# Reading a Binding Site on an Odorant-Binding Protein

One arginine stands out on this patch of the target: a positive charge on a helix, with leucines beside it and valines on the neighboring strands. A binder here has to satisfy both the charge and the greasy ground around it. The target is odorant-binding protein-like isoform X2 from Muroidea, and the binder is a small protein of 65 residues. Odorant-binding proteins are small secreted carriers of scent molecules.

Every structure and every binding outcome below is computed; nothing has been measured at the bench.

Target sequence: MAKILLLALAVGLAHALSELEGHWVSTAIGADNVEKIANQGTMRLYARQIICHEECDKLEITFYVNLNGQCSETTVIGYKQEDGNYRTQFEGDNIFKPMVITKEFLVFISKNVDRDGLETHLLFALGKGQTLKNDQYGRLEELAKEQKIPPENIREVLTTGNLNDSFEL

Starting binder sequence: NDFIPVSTDEEGEKFLEMSIYELYKLIEELENGDGSEEEEKEIKEAKELIKKLKKQLDLVRTFSN

Backbone model:
Amino acid sequence: MAKILLLALAVGLAHALSELEGHWVSTAIGADNVEKIANQGTMRLYARQIICHEECDKLEITFYVNLNGQCSETTVIGYKQEDGNYRTQFEGDNIFKPMVITKEFLVFISKNVDRDGLETHLLFALGKGQTLKNDQYGRLEELAKEQKIPPENIREVLTTGNLNDSFEL
Amino acid sequence: NDFIPVSTDEEGEKFLEMSIYELYKLIEELENGDGSEEEEKEIKEAKELIKKLKKQLDLVRTFSN
Repeated sequence: MAKILLLALAVGLAHALSELEGHWVSTAIGADNVEKIANQGTMRLYARQIICHEECDKLEITFYVNLNGQCSETTVIGYKQEDGNYRTQFEGDNIFKPMVITKEFLVFISKNVDRDGLETHLLFALGKGQTLKNDQYGRLEELAKEQKIPPENIREVLTTGNLNDSFEL
Repeated sequence: NDFIPVSTDEEGEKFLEMSIYELYKLIEELENGDGSEEEEKEIKEAKELIKKLKKQLDLVRTFSN
């Protein structure tokens, strides 16, 4: 493989990662342990913003989560690892990576290991406030299967009711 | 490892398409070479990379609308 081609791919990767930055809203979440993404689940994250630092070597991620009946704004820093995954501490240890980066959608796959050592594999779909089209939902189901997440465990989190008062800003 | 993230703006989609095209060109040049072990390895690596880029291009197109 020519080094020039590898350099071009690296430049494309850096450009793509800069597209992570922006205002983002959680659209759908999947998990093999569904309790983690149920109401008041520790990993039911309502995303708000991603900010890149140091050319996206650090991701500043802001979201709301309902823990113990309290809706709170939380900010974590994801640190890019040598393998290109990001790592952060939130309700245990998390390793995650972007699978899809578009102007309209982000899809992350993630692994959480909580304080009891329980592993949960997750998929987070973030958007700009729109619902998923049928083909997009179908593709998320395929991605979930690839990650050993039952497709029936995907929850659309753009609510069918009001954004409740706990999460309105 | 197997992830190749790209933007879905016109530049990002074009980047994937151009990268795949350039890899096919590289394979053609290597196949017209002297068939060394190094050239065979490069062909194999290029084919694997094309497979990954095509998968990513499909994902990008699905989530760009």

The arginine is Arg139. Around it lie the target's Leu140 and Leu143, strand residues Val100 and Val107, and loop residues Thr102 and Phe105. A second region, near the start of the target chain, offers Leu5, Ala8, Leu9 and Leu13. The binder brings a flexible leading loop and two helices. For the starting design, the modelling does not settle on a dependable placement. Each mutant below is compared with the best design so far.

## 1. Val60Asn

Is binding impaired by Val60Asn, a replacement on the binder's second helix?

Result: Not at all; predicted binding improves, and this mutant becomes the best design so far. Val60 has no dependable contact to compare with, because the starting design lacks a settled placement. Asn60 lies lightly against the target's Thr102. A polar side chain plausibly suits a polar neighbor, though so light a contact explains only part of the gain.

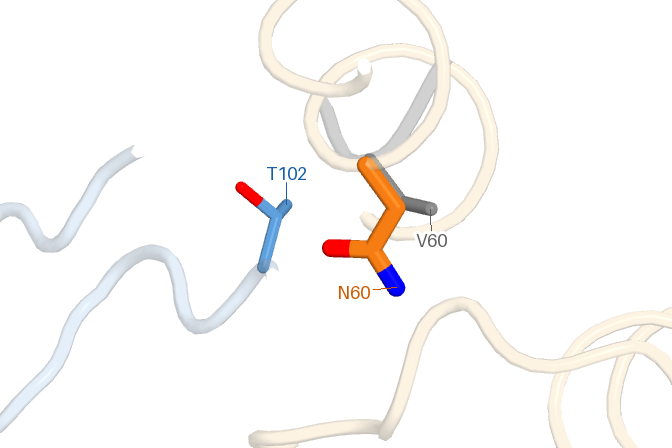
Close-up of Val60Asn, with the old side chain in gray, the new one in orange and the target's Thr102 in blue. In every panel, a dashed line is a polar contact in that particular model; the description keeps to bonds found in a majority of the models.

## 2. Ser7Leu/Leu49Phe/Phe63Met

Would Ser7Leu/Leu49Phe/Phe63Met hurt how this binder sticks to the target?

Result: Yes, it's predicted to hurt, and by a large margin; the best design so far stays. In that design, loop residue Ser7 rests against the target's His15 and Ala16, and Leu49 lightly meets Leu5 and Leu6. Phe63, near the end of helix 2, nestles among Val100, Phe105, Val107, Gln136, Arg139 and Leu140, while its backbone hydrogen-bonds to Thr102. The mutant has no dependable placement, so its new contacts can't be read. Losing the aromatic ring may matter, but three replacements share the blame.

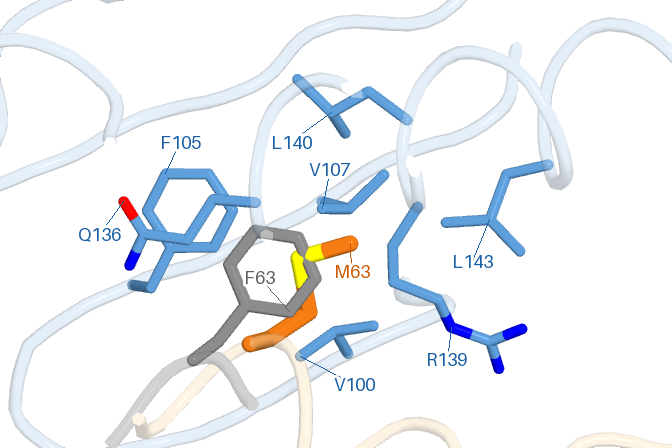
Close-up of Phe63Met with the target's Val100, Phe105, Val107, Gln136, Arg139, Leu140 and Leu143.

## 3. Phe3Trp/Pro5Trp/Leu59Gln

In a hypothetical where the best design so far acquires Phe3Trp/Pro5Trp/Leu59Gln, which direction would binding move?

Result: Sharply downward, by the prediction; the mutant is set aside. Before the change, loop residue Phe3 covers the target's Pro98 and Met99, and Pro5 grazes Leu13, Ala16 and Ile101. On helix 2, Leu59 sits against Val100, Arg139 and Leu143. Afterward the modelled complex loses its definition. Polar Gln59 is probably a poorer match for Val100 and Leu143, but the two bulky tryptophans could be equally responsible.

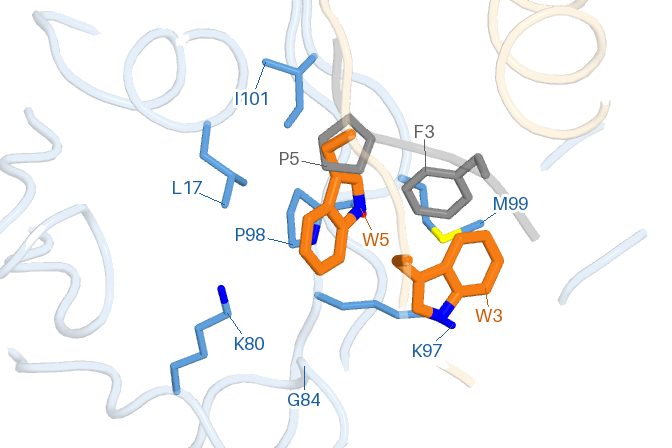
Close-up of Phe3Trp and Pro5Trp with the target's Leu17, Lys80, Gly84, Lys97, Pro98, Met99 and Ile101.

## 4. Glu45Phe/Leu49His/Thr62Lys

Label the Glu45Phe/Leu49His/Thr62Lys mutant as gain, loss or neutral with respect to binding.

Result: Loss, and a large one, according to the model; the best design so far is unchanged. All three positions are on helix 2. Glu45 has no lasting contact with the target, and Leu49 makes only a light one with Leu5 and Leu6. Thr62 does more: it lies against Asp135 and Gln136, and its backbone hydrogen-bonds to Gln136. No reliable pose remains to show what the new residues do. Lys62 might be expected to like Asp135, so charge alone doesn't explain the loss, and no single replacement can be singled out.

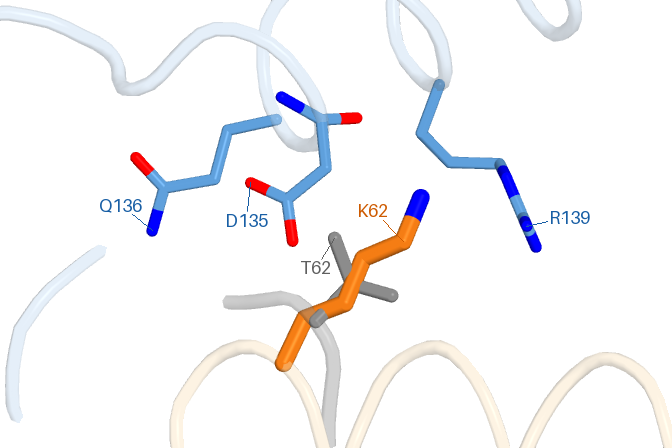
Close-up of Thr62Lys, laid onto the earlier design's pose, with the target's Asp135, Gln136 and Arg139.

## 5. Phe15Met/Leu26Phe/Glu42Met/Asp58His

Please say whether Phe15Met/Leu26Phe/Glu42Met/Asp58His tends to improve or spoil binding to the target.

Result: It tends to spoil it, with a steep predicted drop, so it is not carried forward. On helix 1, Phe15 presses on the target's Ala8 and Leu9, and Leu26 meets Met1. On helix 2, Glu42 has no lasting contact, while Asp58 forms a salt bridge with Arg139. The mutant's placement is unresolved. Histidine lacks aspartate's negative charge, so losing that salt bridge is a plausible contributor, not a proven one.

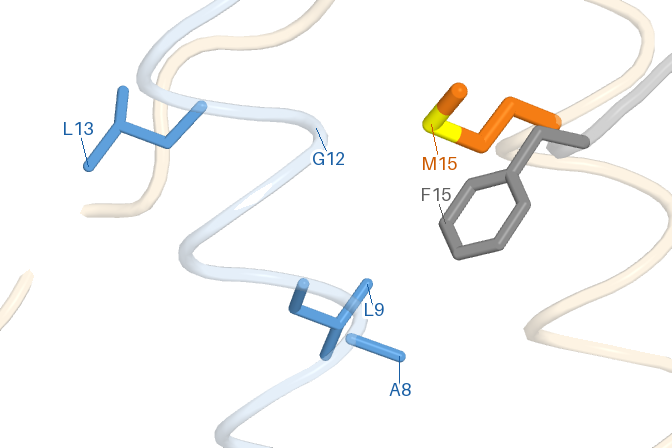
Close-up of Phe15Met with the target's Ala8, Leu9, Gly12 and Leu13.

## 6. Phe15Gln/Asp58Tyr/Ser64Gly/Asn65Arg

Should Phe15Gln/Asp58Tyr/Ser64Gly/Asn65Arg go into the affinity-maturation round?

Result: No; it is predicted to undermine binding badly, and the best design so far holds. Phe15 gives up its greasy surface against Ala8 and Leu9, and Asp58 its charge opposite Arg139. At the end of the binder, Ser64 has only light contact with the target's Thr102 and Glu104, and Asn65 with Glu104 and Lys133. With no trustworthy pose afterward, the likeliest costs are at positions 15 and 58, where the older contacts are firmer, but the mutant doesn't separate them.

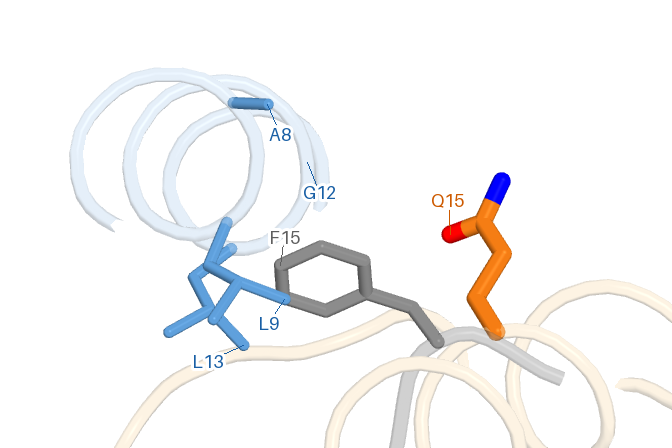
Close-up of Phe15Gln with the target's Ala8, Leu9, Gly12 and Leu13.

## 7. Leu49Val/Lys55Phe/Phe63Leu

Is binding impaired by Leu49Val/Lys55Phe/Phe63Leu?

Result: Yes, severely impaired in the prediction, and the mutant is dropped. These helix 2 positions do different jobs: Leu49 grazes the target's Leu5 and Leu6, Lys55 forms a salt bridge with Glu146, and Phe63 fills the pocket around Val100, Phe105 and Val107. The modelled interface no longer holds together. Phenylalanine cannot replace lysine's charge, and leucine has no aromatic ring. Either loss could matter, and they arrive together.

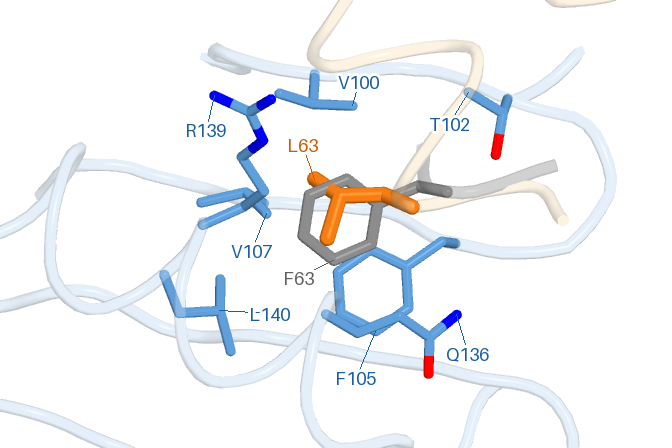
Close-up of Phe63Leu with the target's Val100, Thr102, Phe105, Val107, Gln136, Arg139 and Leu140.

## 8. Asp2Leu

Would Asp2Leu, in the binder's leading loop, hurt how it sticks to the target?

Result: No, likely no real effect; predicted binding stays about level, and the best design so far is kept. Asp2 has no lasting contact with the target, and neither does Leu2. Nearby, the binder's Phe3 picks up a contact with the target's Leu13, without a visible benefit. A side chain that touches little before and after probably has little to change.

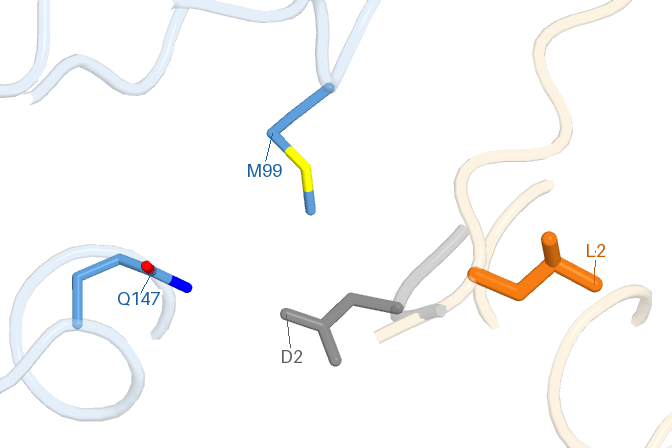
Close-up of Asp2Leu with the target's Met99 and Gln147.

## 9. Phe63Met

In a hypothetical where the best design so far acquires Phe63Met alone, which direction would binding move?

Result: Downward, most likely, and a long way; the mutant is not kept. Phe63 lies against the target's Val100, Phe105, Val107, Gln136, Arg139 and Leu140, and its backbone hydrogen-bonds to Thr102. With this one replacement, the model can no longer place the binder dependably. Methionine is also greasy, so the loss suggests that the aromatic ring itself matters. It also shows that Phe63Met is enough to account for a large drop like the one seen when it came with Ser7Leu and Leu49Phe.

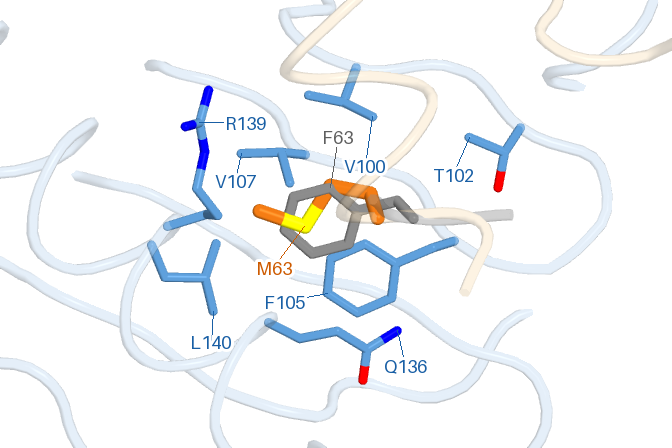
Close-up of Phe63Met with the target's Val100, Thr102, Phe105, Val107, Gln136, Arg139 and Leu140.

## 10. Phe3Pro/Thr8Ala/Phe15Leu/Ser64Gly

Label the Phe3Pro/Thr8Ala/Phe15Leu/Ser64Gly mutant as gain, loss or neutral with respect to binding.

Result: Gain, and a large one by prediction; this becomes the best design so far. Pro3 keeps the contact with the target's Met99 and trades Pro98 for Lys97. Ala8 still meets Thr102, Leu15 still covers Ala8 and Leu9, and Gly64 still grazes Thr102. Elsewhere in the binder's loop, Ile4 now reaches Leu9, and Pro5 reaches Pro98 and Met99. A better-seated loop may underlie the gain, but credit can't be divided among the four replacements.

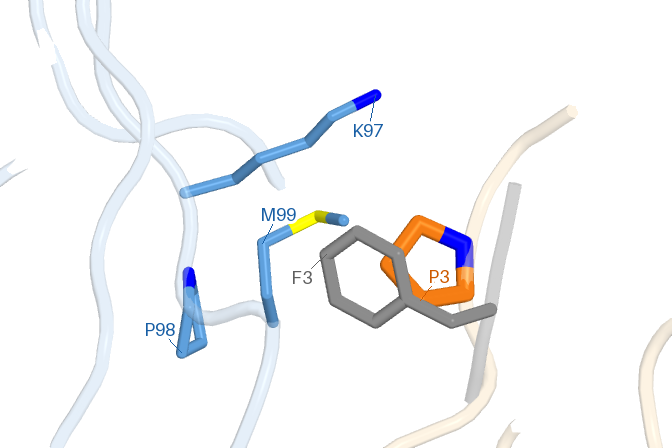
Close-up of Phe3Pro with the target's Lys97, Pro98 and Met99.

## 11. Ser7Ile/Leu15Val/Leu16Ile/Phe63Ser

Please say whether Ser7Ile/Leu15Val/Leu16Ile/Phe63Ser tends to improve or spoil binding to the target.

Result: It tends to spoil it, with a large predicted loss, and the best design so far remains. There, Ser7 hydrogen-bonds to the target's Glu19, Leu15 covers Ala8 and Leu9, and Leu16 has no lasting contact. Phe63 still occupies its pocket by Val100 and Phe105. The mutant has no clear placement. Serine is small and polar, a likely poor substitute for phenylalanine there, though the other replacements may add to the damage.

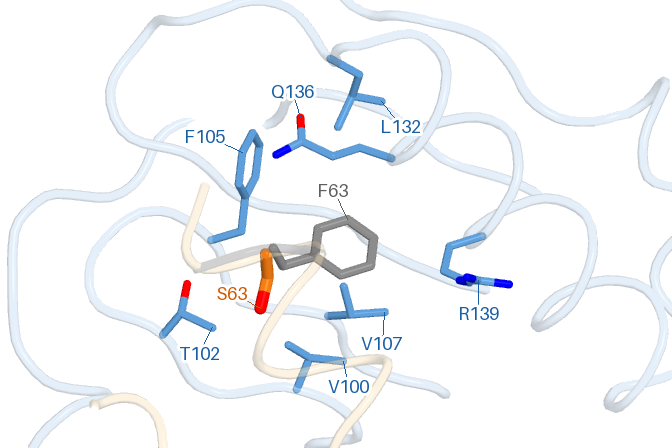
Close-up of Phe63Ser, laid onto the earlier design's pose, with the target's Val100, Thr102, Phe105, Val107, Leu132, Gln136 and Arg139.

## 12. Asp2Ser/Leu15Phe/Phe63Leu/Gly64Glu

Should Asp2Ser/Leu15Phe/Phe63Leu/Gly64Glu go into the affinity-maturation round?

Result: No; predicted binding collapses, and nothing is carried forward. Asp2 lightly meets the target's Lys97 and Gly64 lightly meets Thr102, while Leu15 and Phe63 make the broader contacts already described. None of these can be traced dependably in the mutant. Replacing the ring at position 63 is a reasonable suspect, but this combination doesn't isolate it.

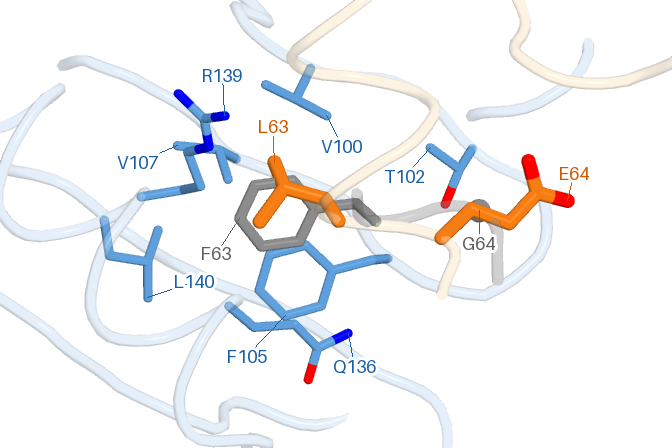
Close-up of Phe63Leu and Gly64Glu with the target's Val100, Thr102, Phe105, Val107, Gln136, Arg139 and Leu140.

## 13. Pro5Leu/Leu26Glu/Ala46Asp

Is binding impaired by Pro5Leu/Leu26Glu/Ala46Asp?

Result: No, it's enhanced in the prediction, and this mutant becomes the best design so far. Leu5 meets the same target residues as Pro5: Leu13, Pro98, Met99 and Ile101. On helix 1, Leu26 has no lasting contact, whereas Glu26 reaches Met1. Position 46, on helix 2, touches nothing steadily before or after. The binder's Ser7 also gains a hydrogen bond to the target's His15. That added polar contact may help, but the three replacements cannot be ranked.

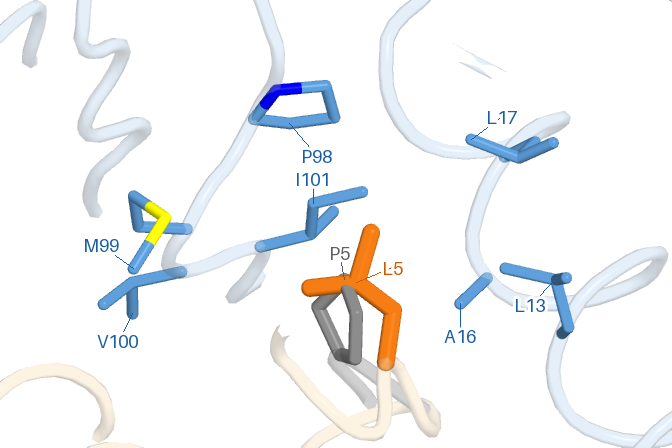
Close-up of Pro5Leu with the target's Leu13, Ala16, Leu17, Pro98, Met99, Val100 and Ile101.

## 14. Ala8Leu/Ser19Asp/Leu59Ile

Would Ala8Leu/Ser19Asp/Leu59Ile hurt how this binder sticks to the target?

Result: Yes, it's predicted to hurt greatly, so the best design so far stands. Yet the replaced positions keep their contacts: Leu8 with Thr102, Asp19 with Leu5 and now Leu9, and Ile59 with Val100, Arg139 and Leu143. The changes are nearby. Ser7 loses its hydrogen bonds to the target's His15 and Glu19, while the binder's Asp9 gains one to His15. The lost bonds may contribute, but the contacts don't fully explain so large a fall.

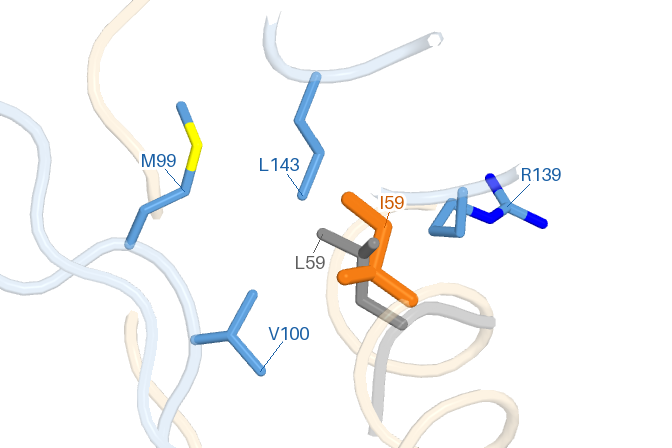
Close-up of Leu59Ile with the target's Met99, Val100, Arg139 and Leu143.

## 15. Ala8Tyr

In a hypothetical where the best design so far acquires Ala8Tyr, which direction would binding move?

Result: Downward, most likely, though the predicted loss is not among the steepest; the mutant is not adopted. Tyr8 still meets the target's Thr102, as Ala8 does. However, Ser7 loses its hydrogen bond to His15, and Thr62, over on helix 2, loses its contact with Arg139. Tyrosine's much greater size may disturb the neighboring fit.

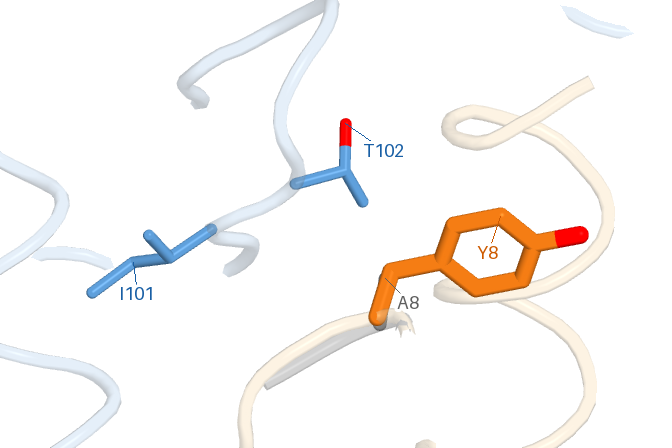
Close-up of Ala8Tyr with the target's Ile101 and Thr102.

## 16. Leu15Val/Glu26Lys/Phe63Lys

Label the Leu15Val/Glu26Lys/Phe63Lys mutant as gain, loss or neutral with respect to binding.

Result: Loss, and a large one, as modelled; the best design so far is retained. Leu15 rests on the target's Ala8 and Leu9, Glu26 on Met1, and Phe63 in its pocket near Arg139. The mutant has no settled pose. Lys63 would bring a positive charge toward Arg139 and greasy neighbors, a likely mismatch, but the other two replacements may share the cost.

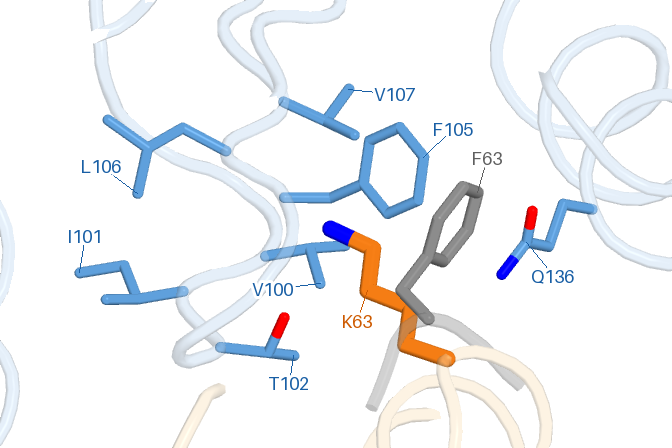
Close-up of Phe63Lys, laid onto the earlier design's pose, with the target's Val100, Ile101, Thr102, Phe105, Leu106, Val107 and Gln136.

## The final design

The overall best is the Pro5Leu/Leu26Glu/Ala46Asp mutant, which also carries Val60Asn and Phe3Pro/Thr8Ala/Phe15Leu/Ser64Gly. Its predicted binding is far better than the starting design's, and its modelled interface is confident.

Final binder sequence: NDPILVSADEEGEKLLEMSIYELYKEIEELENGDGSEEEEKEIKEDKELIKKLKKQLDLNRTFGN

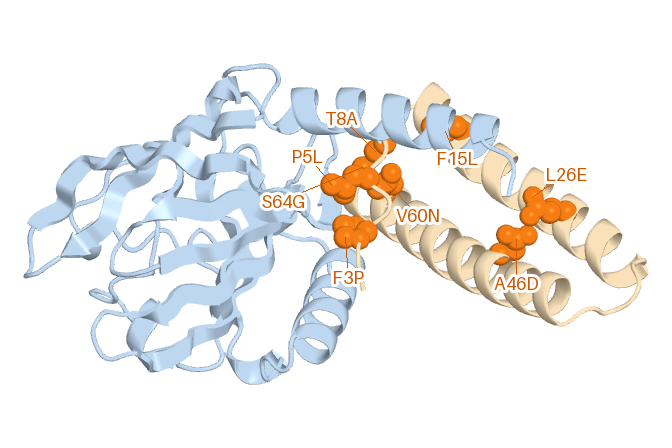
The whole final complex, with the target in pale blue, the binder in pale orange and the side chains that differ from the start as orange spheres.

## What this target wants from a binder

The predictions favor phenylalanine at binder position 63, against the target's Val100, Phe105, Val107 and Leu140. Methionine alone brings a large loss there, and leucine, serine and lysine each appear only in losing combinations. Leucine at 59 supports the same area; glutamine and isoleucine both fare badly, but always in company.

Charge has its place around this greasy center. In the final model, Asp58 pairs with Arg139, Lys55 with Glu146, and Asp2 with Lys97. Keeping the first two is sensible, though no mutant tests either alone. Asp2 is less certain, since leucine was neutral there in an earlier design.

In the leading loop, the predictions favor a greasy, moderately sized residue at 5, serine at 7 for hydrogen bonds to His15 and Glu19, and a small residue at 8, where tyrosine alone weakens predicted binding. On helix 1, leucine at 15 suits Ala8 and Leu9, although its rivals were only tried in groups. Asparagine at 60 helps by itself, for reasons its light contact only partly shows.

What to avoid, then, is losing the ring at 63, crowding position 8, or casually removing charges that face opposite charges. One weak spot remains: the binder's Asp9 sits near the target's Glu19, two negative charges close together, and no mutant here replaces it.